Stepwise mutation of a minibinder against a hemerythrin-like domain-containing protein

The target was a hemerythrin-like domain-containing protein from Rhodospirillales.

Target sequence: MATWLEEQWKSGDPVIDSEHQKLHQMIASMAAVVRNDPGLGLADEAIEVLHDRMRIHFRMEEQLAARLGPDTVAQLKEDHLRLMALLVPVREAIRNRDPNLARESIEHFHRELDRHDREMDIPLFRTMVAGARP

Starting binder sequence: GRERRKRRRIRRLKRKVREARRALKAWKRELPRRRRRWRRAGLGEEALAAAEEEGENTLAFHEAALILLENLVEFYEAQ

Backbone model:
């Protein structure tokens, strides 16, 4: 899997890159906690914070991407809605105290977020960074 | 109101961070002691490998829990 310190995962926008690193660290930590915490108590709180962090992060990206035009923003919003929907099975598995399903759901979300960042976010924001240079 | 609930949540999470730090530190001290006891007890290779795996899984949990709790505090403080 990609490491978040590698150049291929950087857009060049320091705010975006910092948020990506923090979000992926949080998701990896949730997966480890769920795998090893029989009560899932920490996961209960963490999933709500992750949901809120992802929503805020996606809104910021959509606002920044507005300069690329309405079709680009709409495409980004559509994929962000898809990703937010993938947190629902995570929350449900945690609430049902099903650690295997929770782990699988978190890992699925993480792989989809990795794909989104690699295929959509990073290229888009690299375009924006290159266009902003004099 | 909302600010009072946020401050209470941050205080609670900071207590959990301190507890998680202590638990990690305690396990880092305890795990070598357990390894010495296992070896003195003459556990077979299969039993020793299972005990070592359990000990490493517990360490990984303590590390991840601390990281996650620190992320929660940072999030609420930035709100």
């Amino acid at each position: 899997m990609a490491t978040w310190l590698e150049e291929q995962w950087k857009s060049g926008d320091p705010v975006i890159d910092s948020e990506h690193q923090k979000l992926h660290q949080m998701i990896a930590s949730m997966a480890a906690v769920v795998r090893n915490d029989p009560g899932l108590g920490l996961a209960d709180e963490a999933i709500e914070v992750l949901h809120d962090r992802m929503r805020i992060h996606f809104r910021m990206e959509e606002q920044l991407a507005a300069r690329l035009g309405p079709d680009t923003v709409a495409q980004l919003k559509e994929d962000h809605l898809r990703l937010m929907a993938l947190l629902v099975p995570v929350r449900e598995a945690i609430r049902n105290r099903d650690p295997n399903l929770a782990r699988e759901s978190i890992e699925h979300f993480h792989r989809e977020l990795d794909r989104h960042d690699r295929e959509m976010d990073i290229p888009l924001f690299r375009t924006m960074v290159a266009g902003a240079r004099p | 109101g909302r600010e009072r609930r946020k401050r209470r949540r941050i205080r609670r999470l900071k207590r959990k961070v301190r507890e998680a730090r202590r638990a990690l530190k305690a396990w880092k001290r305890e795990l070598p002691r357990r390894r010495r006891r296992w070896r003195r007890a003459g556990l077979g290779e299969e039993a020793l490998a299972a005990a070592e795996e359990e000990g490493e899984n517990t360490l990984a949990f303590h590390e991840a829990a601390l990281i996650l709790l620190e992320n929660l505090v940072e999030f609420y403080e930035a709100q």

All structures were computed rather than measured, as was every effect on binding, which reflects a structure prediction model's assessment of the interface.

Step 1 introduced L68->H and L72->V into helix 2 of the binder, and the variant ranked far lower than the starting design, which remained the reference. L68 had nestled among target residues M26, S29, M30, V33, L42 and A46, with L72 resting on the target's E45, A46 and V49. The variant could not be placed reliably. Polar histidine probably suited the largely hydrophobic site poorly, although the shorter valine may also have contributed.

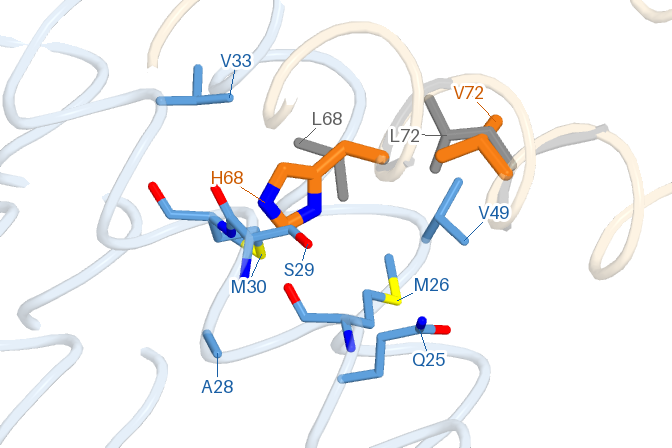
L68->H and L72->V overlaid on the reference pose near target M26, V33 and V49, with old side chains in gray, new ones in orange and target residues in blue. In every panel, a dashed line is a polar contact in that particular model; only those that persist from model to model count as bonds in the text.

Step 2 paired F61->M with F75->I and gave a poorer predicted binder, which was set aside. These helix 2 rings had flanked the leucines, F61 against target V33, N36 and D37, and F75 against target V49, D52, R53 and I56. No dependable binding mode emerged without them, so the loss could not be traced to either mutation.

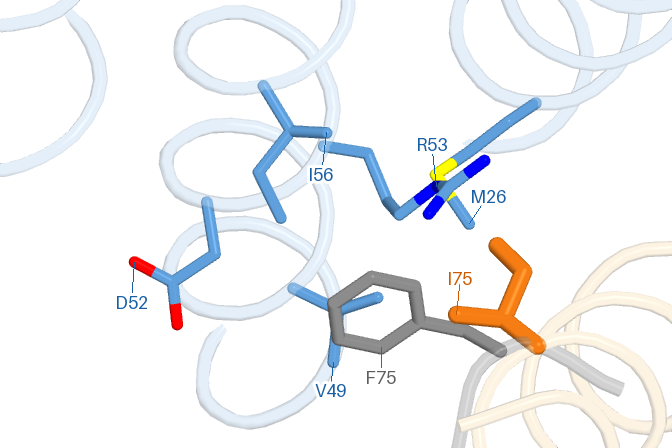
F75->I beside target V49, D52, R53 and I56.

In step 3, L72->H and F75->L sharply decreased predicted affinity, and neither was kept. Both original side chains had leaned on target V49. A polar ring at one position and a smaller side chain at the other may have covered this hydrophobic spot less well, but the modelled complex was too uncertain to show it.

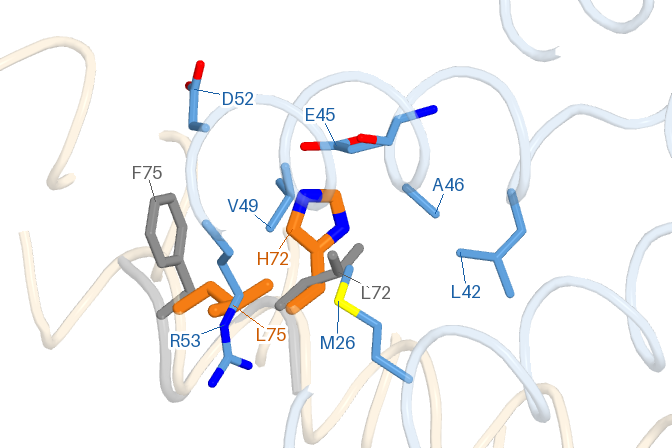
L72->H and F75->L superimposed on the reference pose, with target E45, A46, V49, D52 and R53.

The mutations of step 4, F61->K and Y76->T, were predicted to be tolerated, leaving the rank about level and the reference unchanged. K61 retained target N36 but not V33 or D37, and T76 only grazed target V49, where the tyrosine had packed. Binder A64, I67 and N71 picked up target A32, S29 and M26, respectively, while packing on target E45 and D52 was lost. Neither aromatic ring appeared indispensable.

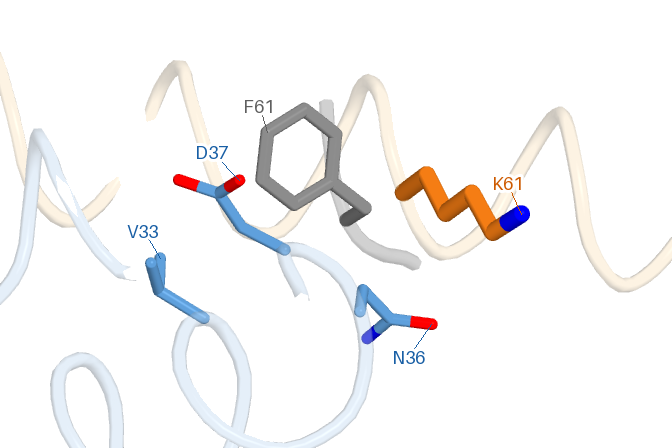
F61->K next to target V33, N36 and D37.

Step 5 combined F61->Y with L72->N and ranked higher, becoming the new reference. Y61 lay against target V33, N36 and D37 just as the phenylalanine had, where a target helix gives way to a loop. N72 kept target V49 but gave up E45 and A46. These contacts offered no clear explanation for the gain.

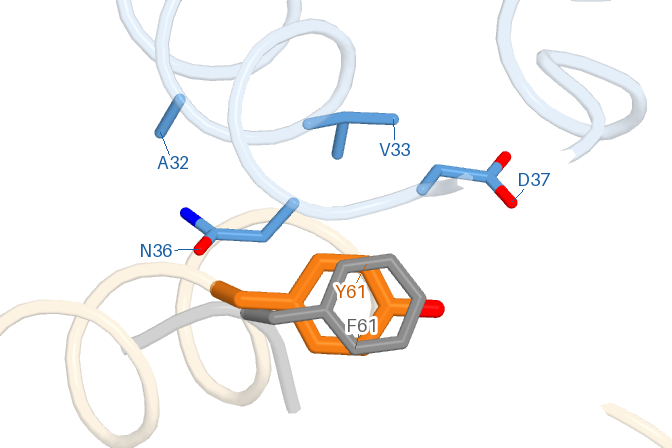
F61->Y with target A32, V33, N36 and D37.

With R9->F and L68->Y in step 6, the modelled interaction became much weaker, and both were discarded. In the reference, R9 on binder helix 1 formed a salt bridge with target E45, and L68 filled the site around target M26, M30, V33 and L42. The variant had no trustworthy placement. Phenylalanine cannot form that bridge, and tyrosine may have been too bulky or polar for the leucine's site.

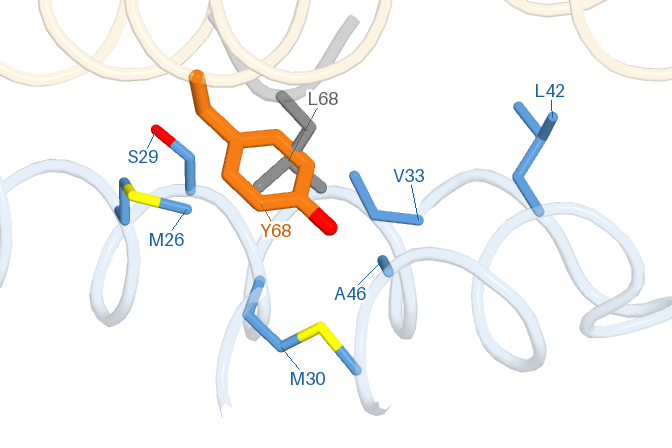
L68->Y among target M26, S29, M30, V33, L42 and A46.

Step 7 made N71->S and N72->M, which greatly increased predicted affinity and were both carried forward. S71 preserved the asparagine's contact with target M26. Whereas N72 had reached only target V49, M72 also covered E45 and A46, plausibly because a long, flexible nonpolar chain could follow the helix surface. Binder K16 gained a salt bridge to target E45 and binder E74 packed against target K22, although L68 lost target S29. The share due to each mutation was not resolved.

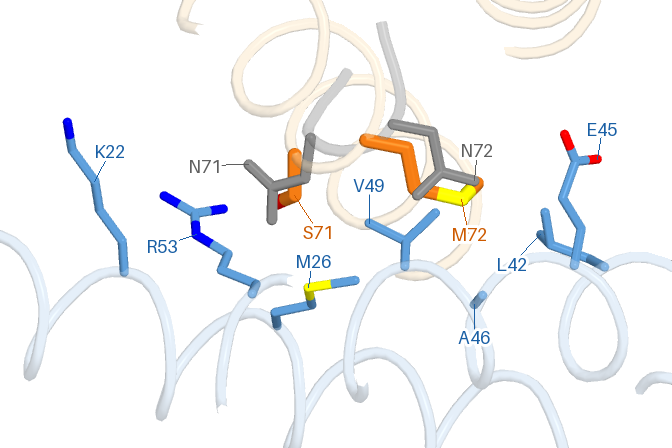
N71->S and N72->M facing target M26, E45, A46 and V49.

In step 8, L13->Q and F75->K were predicted to be severely damaging and were not retained. Position 13 merely brushed target E45 before and after. K75 stayed on target V49 and D52 and formed a salt bridge with the latter, but lacked the ring's contacts with target R53 and I56. Binder R12 also lost its bridge to target E45, and binder E74 its packing on target K22. The new charge pair apparently could not offset the other changes.

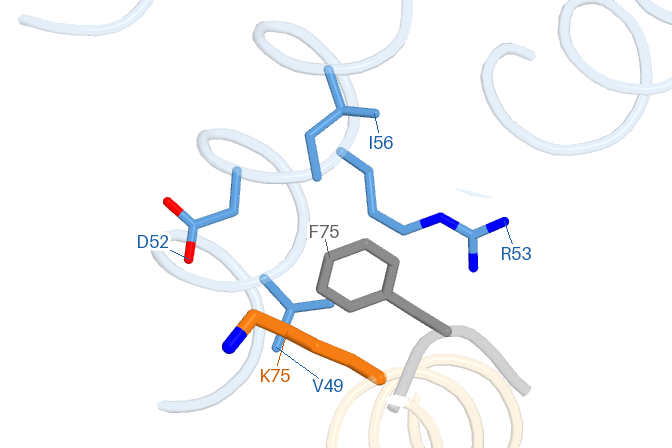
F75->K alongside target V49, D52, R53 and I56.

Step 9, L13->F with E74->D, ranked about the same, so the reference stood. F13 made fuller contact with target E45 than the leucine had. E74 had formed salt bridges with target K22 and R53, whereas the shorter aspartate made no lasting contact, and binder A64 also came away from target S29. Either those bridges mattered little or the added packing compensated for them.

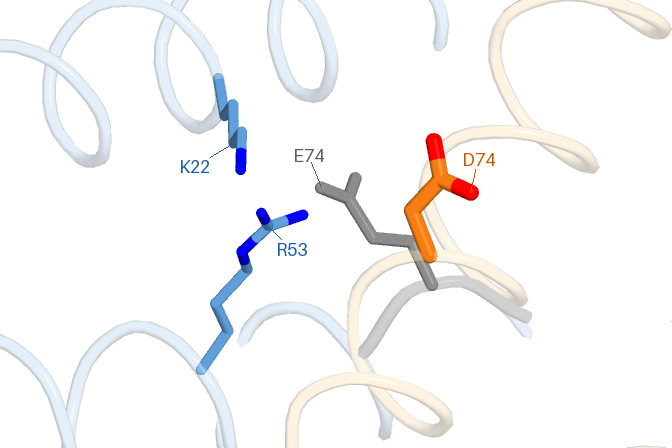
E74->D opposite target K22 and R53.

In step 10, K16->R and A64->G were predicted to be advantageous, and both entered the reference. R16 maintained the salt bridge to target E45. A64 had rested on target S29, whereas glycine only skimmed S29 and V33, and binder L68 regained S29. Meanwhile, binder R12 lost its bridge to E45 and M72 left target A46. Removing the methyl group may have let the helix settle differently, or arginine may have paired better with the glutamate, but the contacts did not decide the matter.

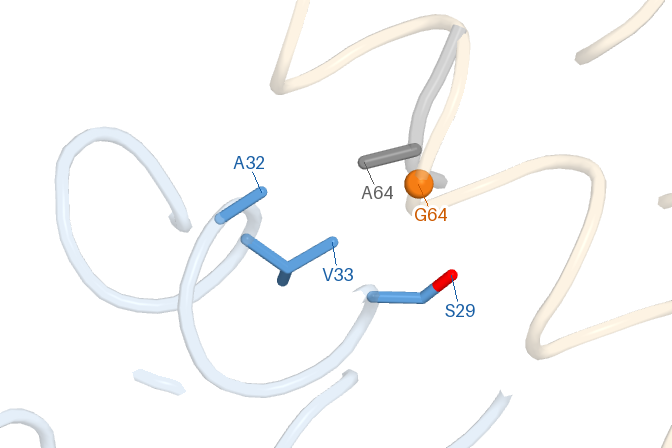
A64->G near target S29, A32 and V33.

Step 11 brought in M72->W and F75->Y; predicted affinity decreased and the pair was dropped. W72 added target L42 and A46 to the methionine's partners, E45 and V49. Y75 hydrogen-bonded to target D52 but no longer met I56. Binder Y61 reached target P38 and L42, while L68 and L69 both lost L42 and S71 lost target M26. The larger side chains seemed to make their contacts at the expense of existing packing.

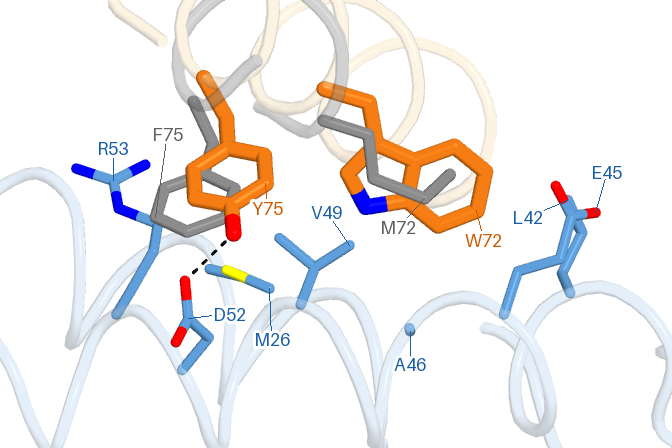
M72->W and F75->Y with target L42, E45, A46, V49, D52 and R53.

After K28->I and N57->F in step 12, the modelled interaction was essentially unchanged, and the reference was retained. Binder position 28, on helix 1, had no persistent contact with the target in either form. F57 lay against target R35 as the asparagine had, so its larger surface found no new partner.

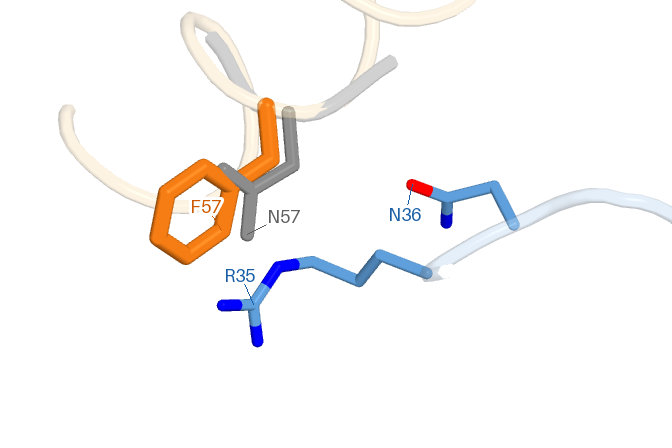
N57->F beside target R35 and N36.

Step 13 coupled R16->S with S71->Q and yielded a comparable predicted binder, which did not replace the reference. S16 lost the salt bridge to target E45, but binder R12 formed one instead, and M72 regained target A46. Q71 kept target M26, packed against K22, and hydrogen-bonded to the target's Q25, R53 and K22 backbone. This richer polar network brought no net gain, perhaps because it only balanced the loss of the arginine.

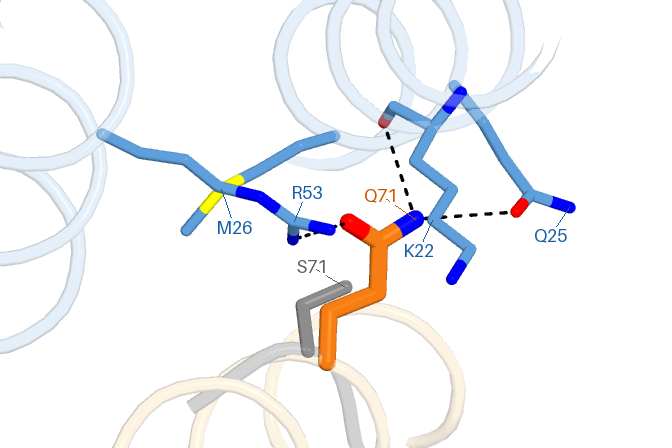
S71->Q amid target K22, Q25, M26 and R53.

In step 14, I67->V and F75->R left predicted affinity about where it was and were not adopted. V67 held the isoleucine's contacts with target Q25 and S29 and added M26. R75 kept target V49 and formed a salt bridge with D52 in place of the ring's broader packing. Binder Y61, E74 and Y76 lost packing on target D37, K22 and V49, respectively. A positive charge at position 75 was thus acceptable here, suggesting that charge alone did not explain step 8.

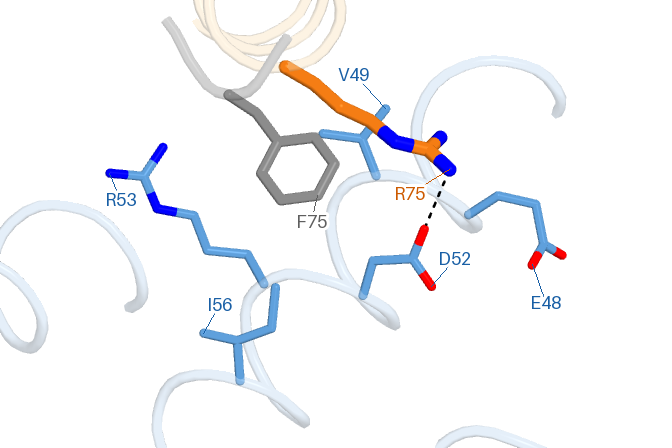
F75->R near target V49, D52, R53 and I56.

The step 15 variant, carrying R16->H and Y61->L, ranked lower and was set aside. L61 touched the same target residues as the tyrosine, V33, N36 and D37. H16 lost the bridge to target E45, although binder R9 and R12 both engaged that glutamate and M72 recovered target A46. With so much preserved or replaced, the contacts did not readily account for the decline.

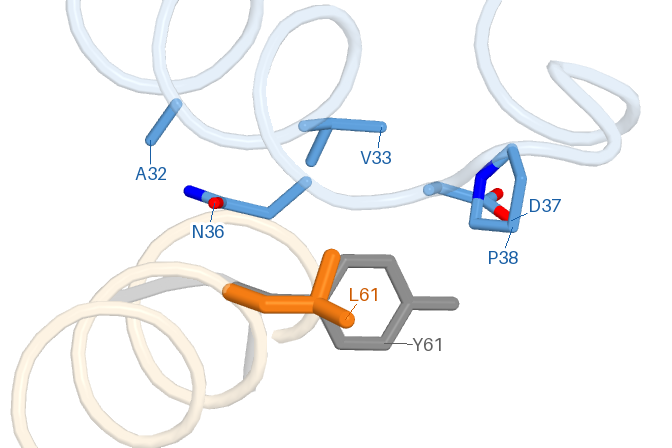
Y61->L against target V33, N36, D37 and P38.

Step 16 applied G64->L and I67->S, which weakened the modelled interaction and were not kept. L64 pressed on target V33, which the glycine had scarcely reached, while S67 let go of target Q25 and S29. Binder L68 lost target V33 and A46, and S71 lost target M26, even as binder R12 and L13 gained contact with target E45. The new leucine may have displaced L68, and the small polar serine may have removed useful packing.

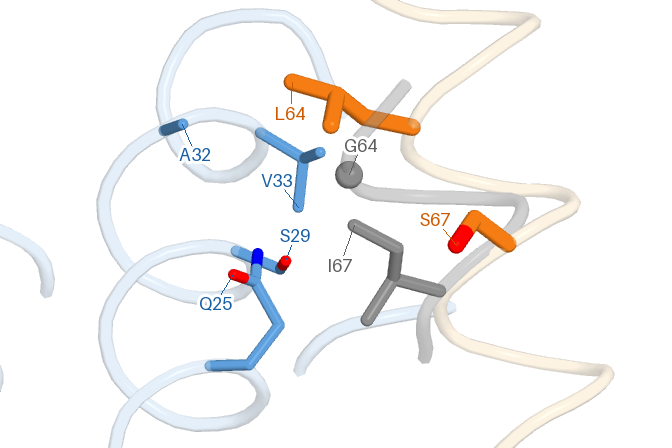
G64->L and I67->S facing target Q25, S29, A32 and V33.

In step 17, R16->I and N57->H produced a much poorer predicted binder, so the reference held. I16 could not sustain the salt bridge to target E45, and H57 exchanged packing on target R35 for a glancing contact with N36. Binder E74 also stopped packing against target K22. As in step 13, binder R12 took over E45 and M72 regained target A46, leaving the size of this drop only partly explained.

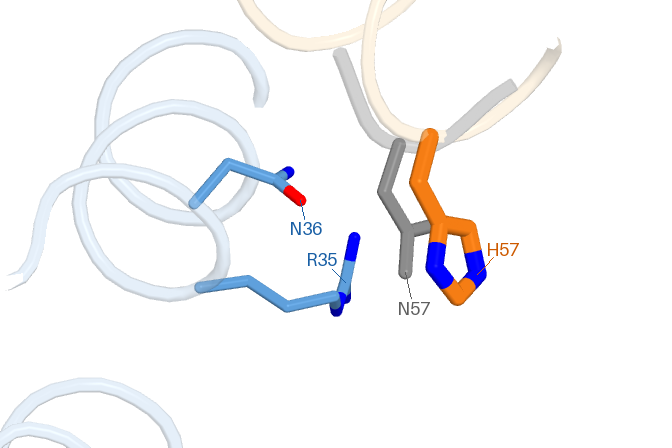
N57->H next to target R35 and N36.

N57->R and M72->R, tested in step 18, were predicted to be damaging and were discarded. R57 remained on target R35, and R72 kept target E45 and V49 while adding a salt bridge to E45. However, L68 lost target L42, F75 lost target I56, and Y61 shifted from target D37 to L42. The disturbed hydrophobic packing may have outweighed the added charge pair.

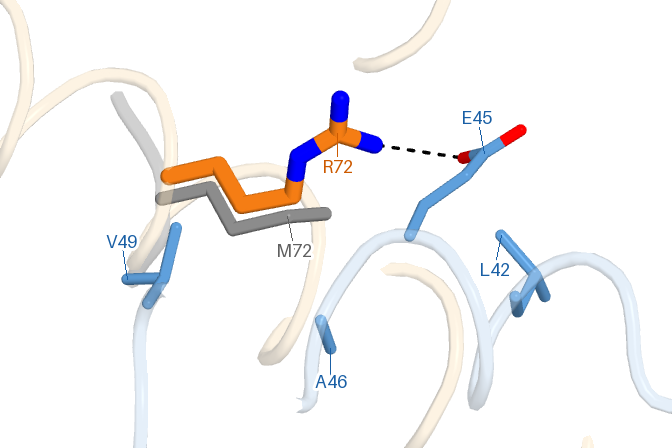
M72->R with target L42, E45, A46 and V49.

Step 19 joined N57->D with L68->K and ranked far below the reference, which stayed in place. N57 had adjoined target R35, and L68 had occupied the site lined by target M26, M30, V33, L42 and A46. No reliable complex was obtained for the variant. The cost of burying a charged lysine there was a likely cause, although an effect of the aspartate could not be excluded.

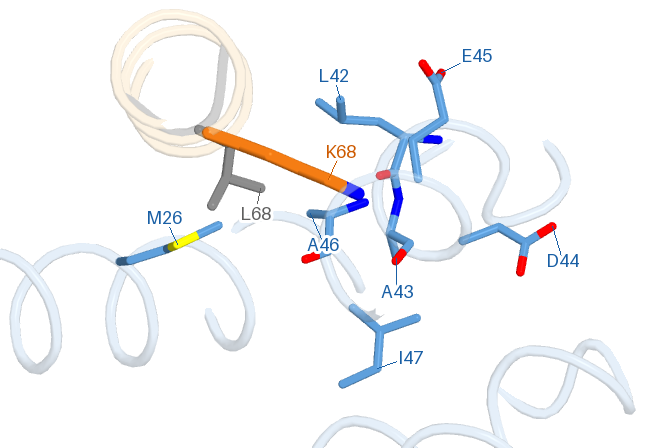
L68->K overlaid on the reference pose, with target M26, L42, E45 and A46.

The best design overall was that of step 10. It ranked far higher than the start, from which it differed by K16->R, F61->Y, A64->G, N71->S and L72->M, and its interface was predicted with confidence.

Final binder sequence: GRERRKRRRIRRLKRRVREARRALKAWKRELPRRRRRWRRAGLGEEALAAAEEEGENTLAYHEGALILLESMVEFYEAQ

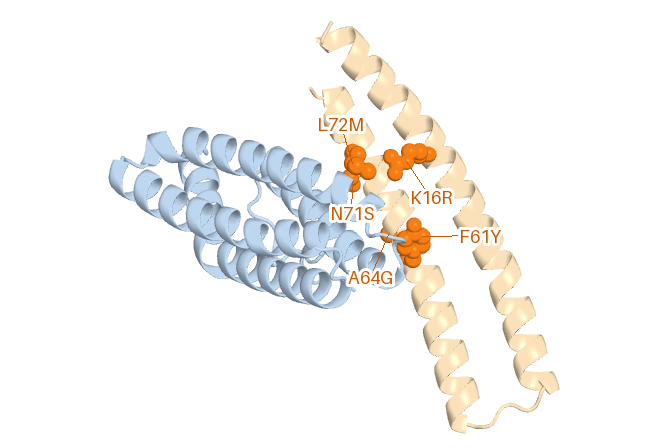
The whole final complex, with the target in pale blue, the binder in pale orange and the side chains that differ from the start as orange spheres.

Because mutations always came in pairs, preferences at single positions remained inferences. The predictions favored an interface carried by binder helix 2 and centered on leucine at position 68, in the hydrophobic site formed by target M26, M30, V33, L42 and A46. Beside it, they favored methionine at 72 over target E45 and V49, together with serine at 71, and phenylalanine at 75 across target V49, D52, R53 and I56. Arginine was the only replacement at 75 found in a variant that held its rank. Around this core, the preferred binder had isoleucine or valine at 67, a very small residue at 64, and tyrosine at 61, although that ring was not essential. It also offered target E45 a basic side chain from helix 1, with arginine at 16 in the best design, and kept position 57 against target R35.

The predictions disfavored variants with aromatic or charged residues at binder position 68, tryptophan or arginine at 72, or a bulky residue at 64 combined with a small polar one at 67. Extra salt bridges and hydrogen bonds did not reliably raise predicted affinity, and variants in which L68 lost its hydrophobic partners ranked lower whatever they gained elsewhere.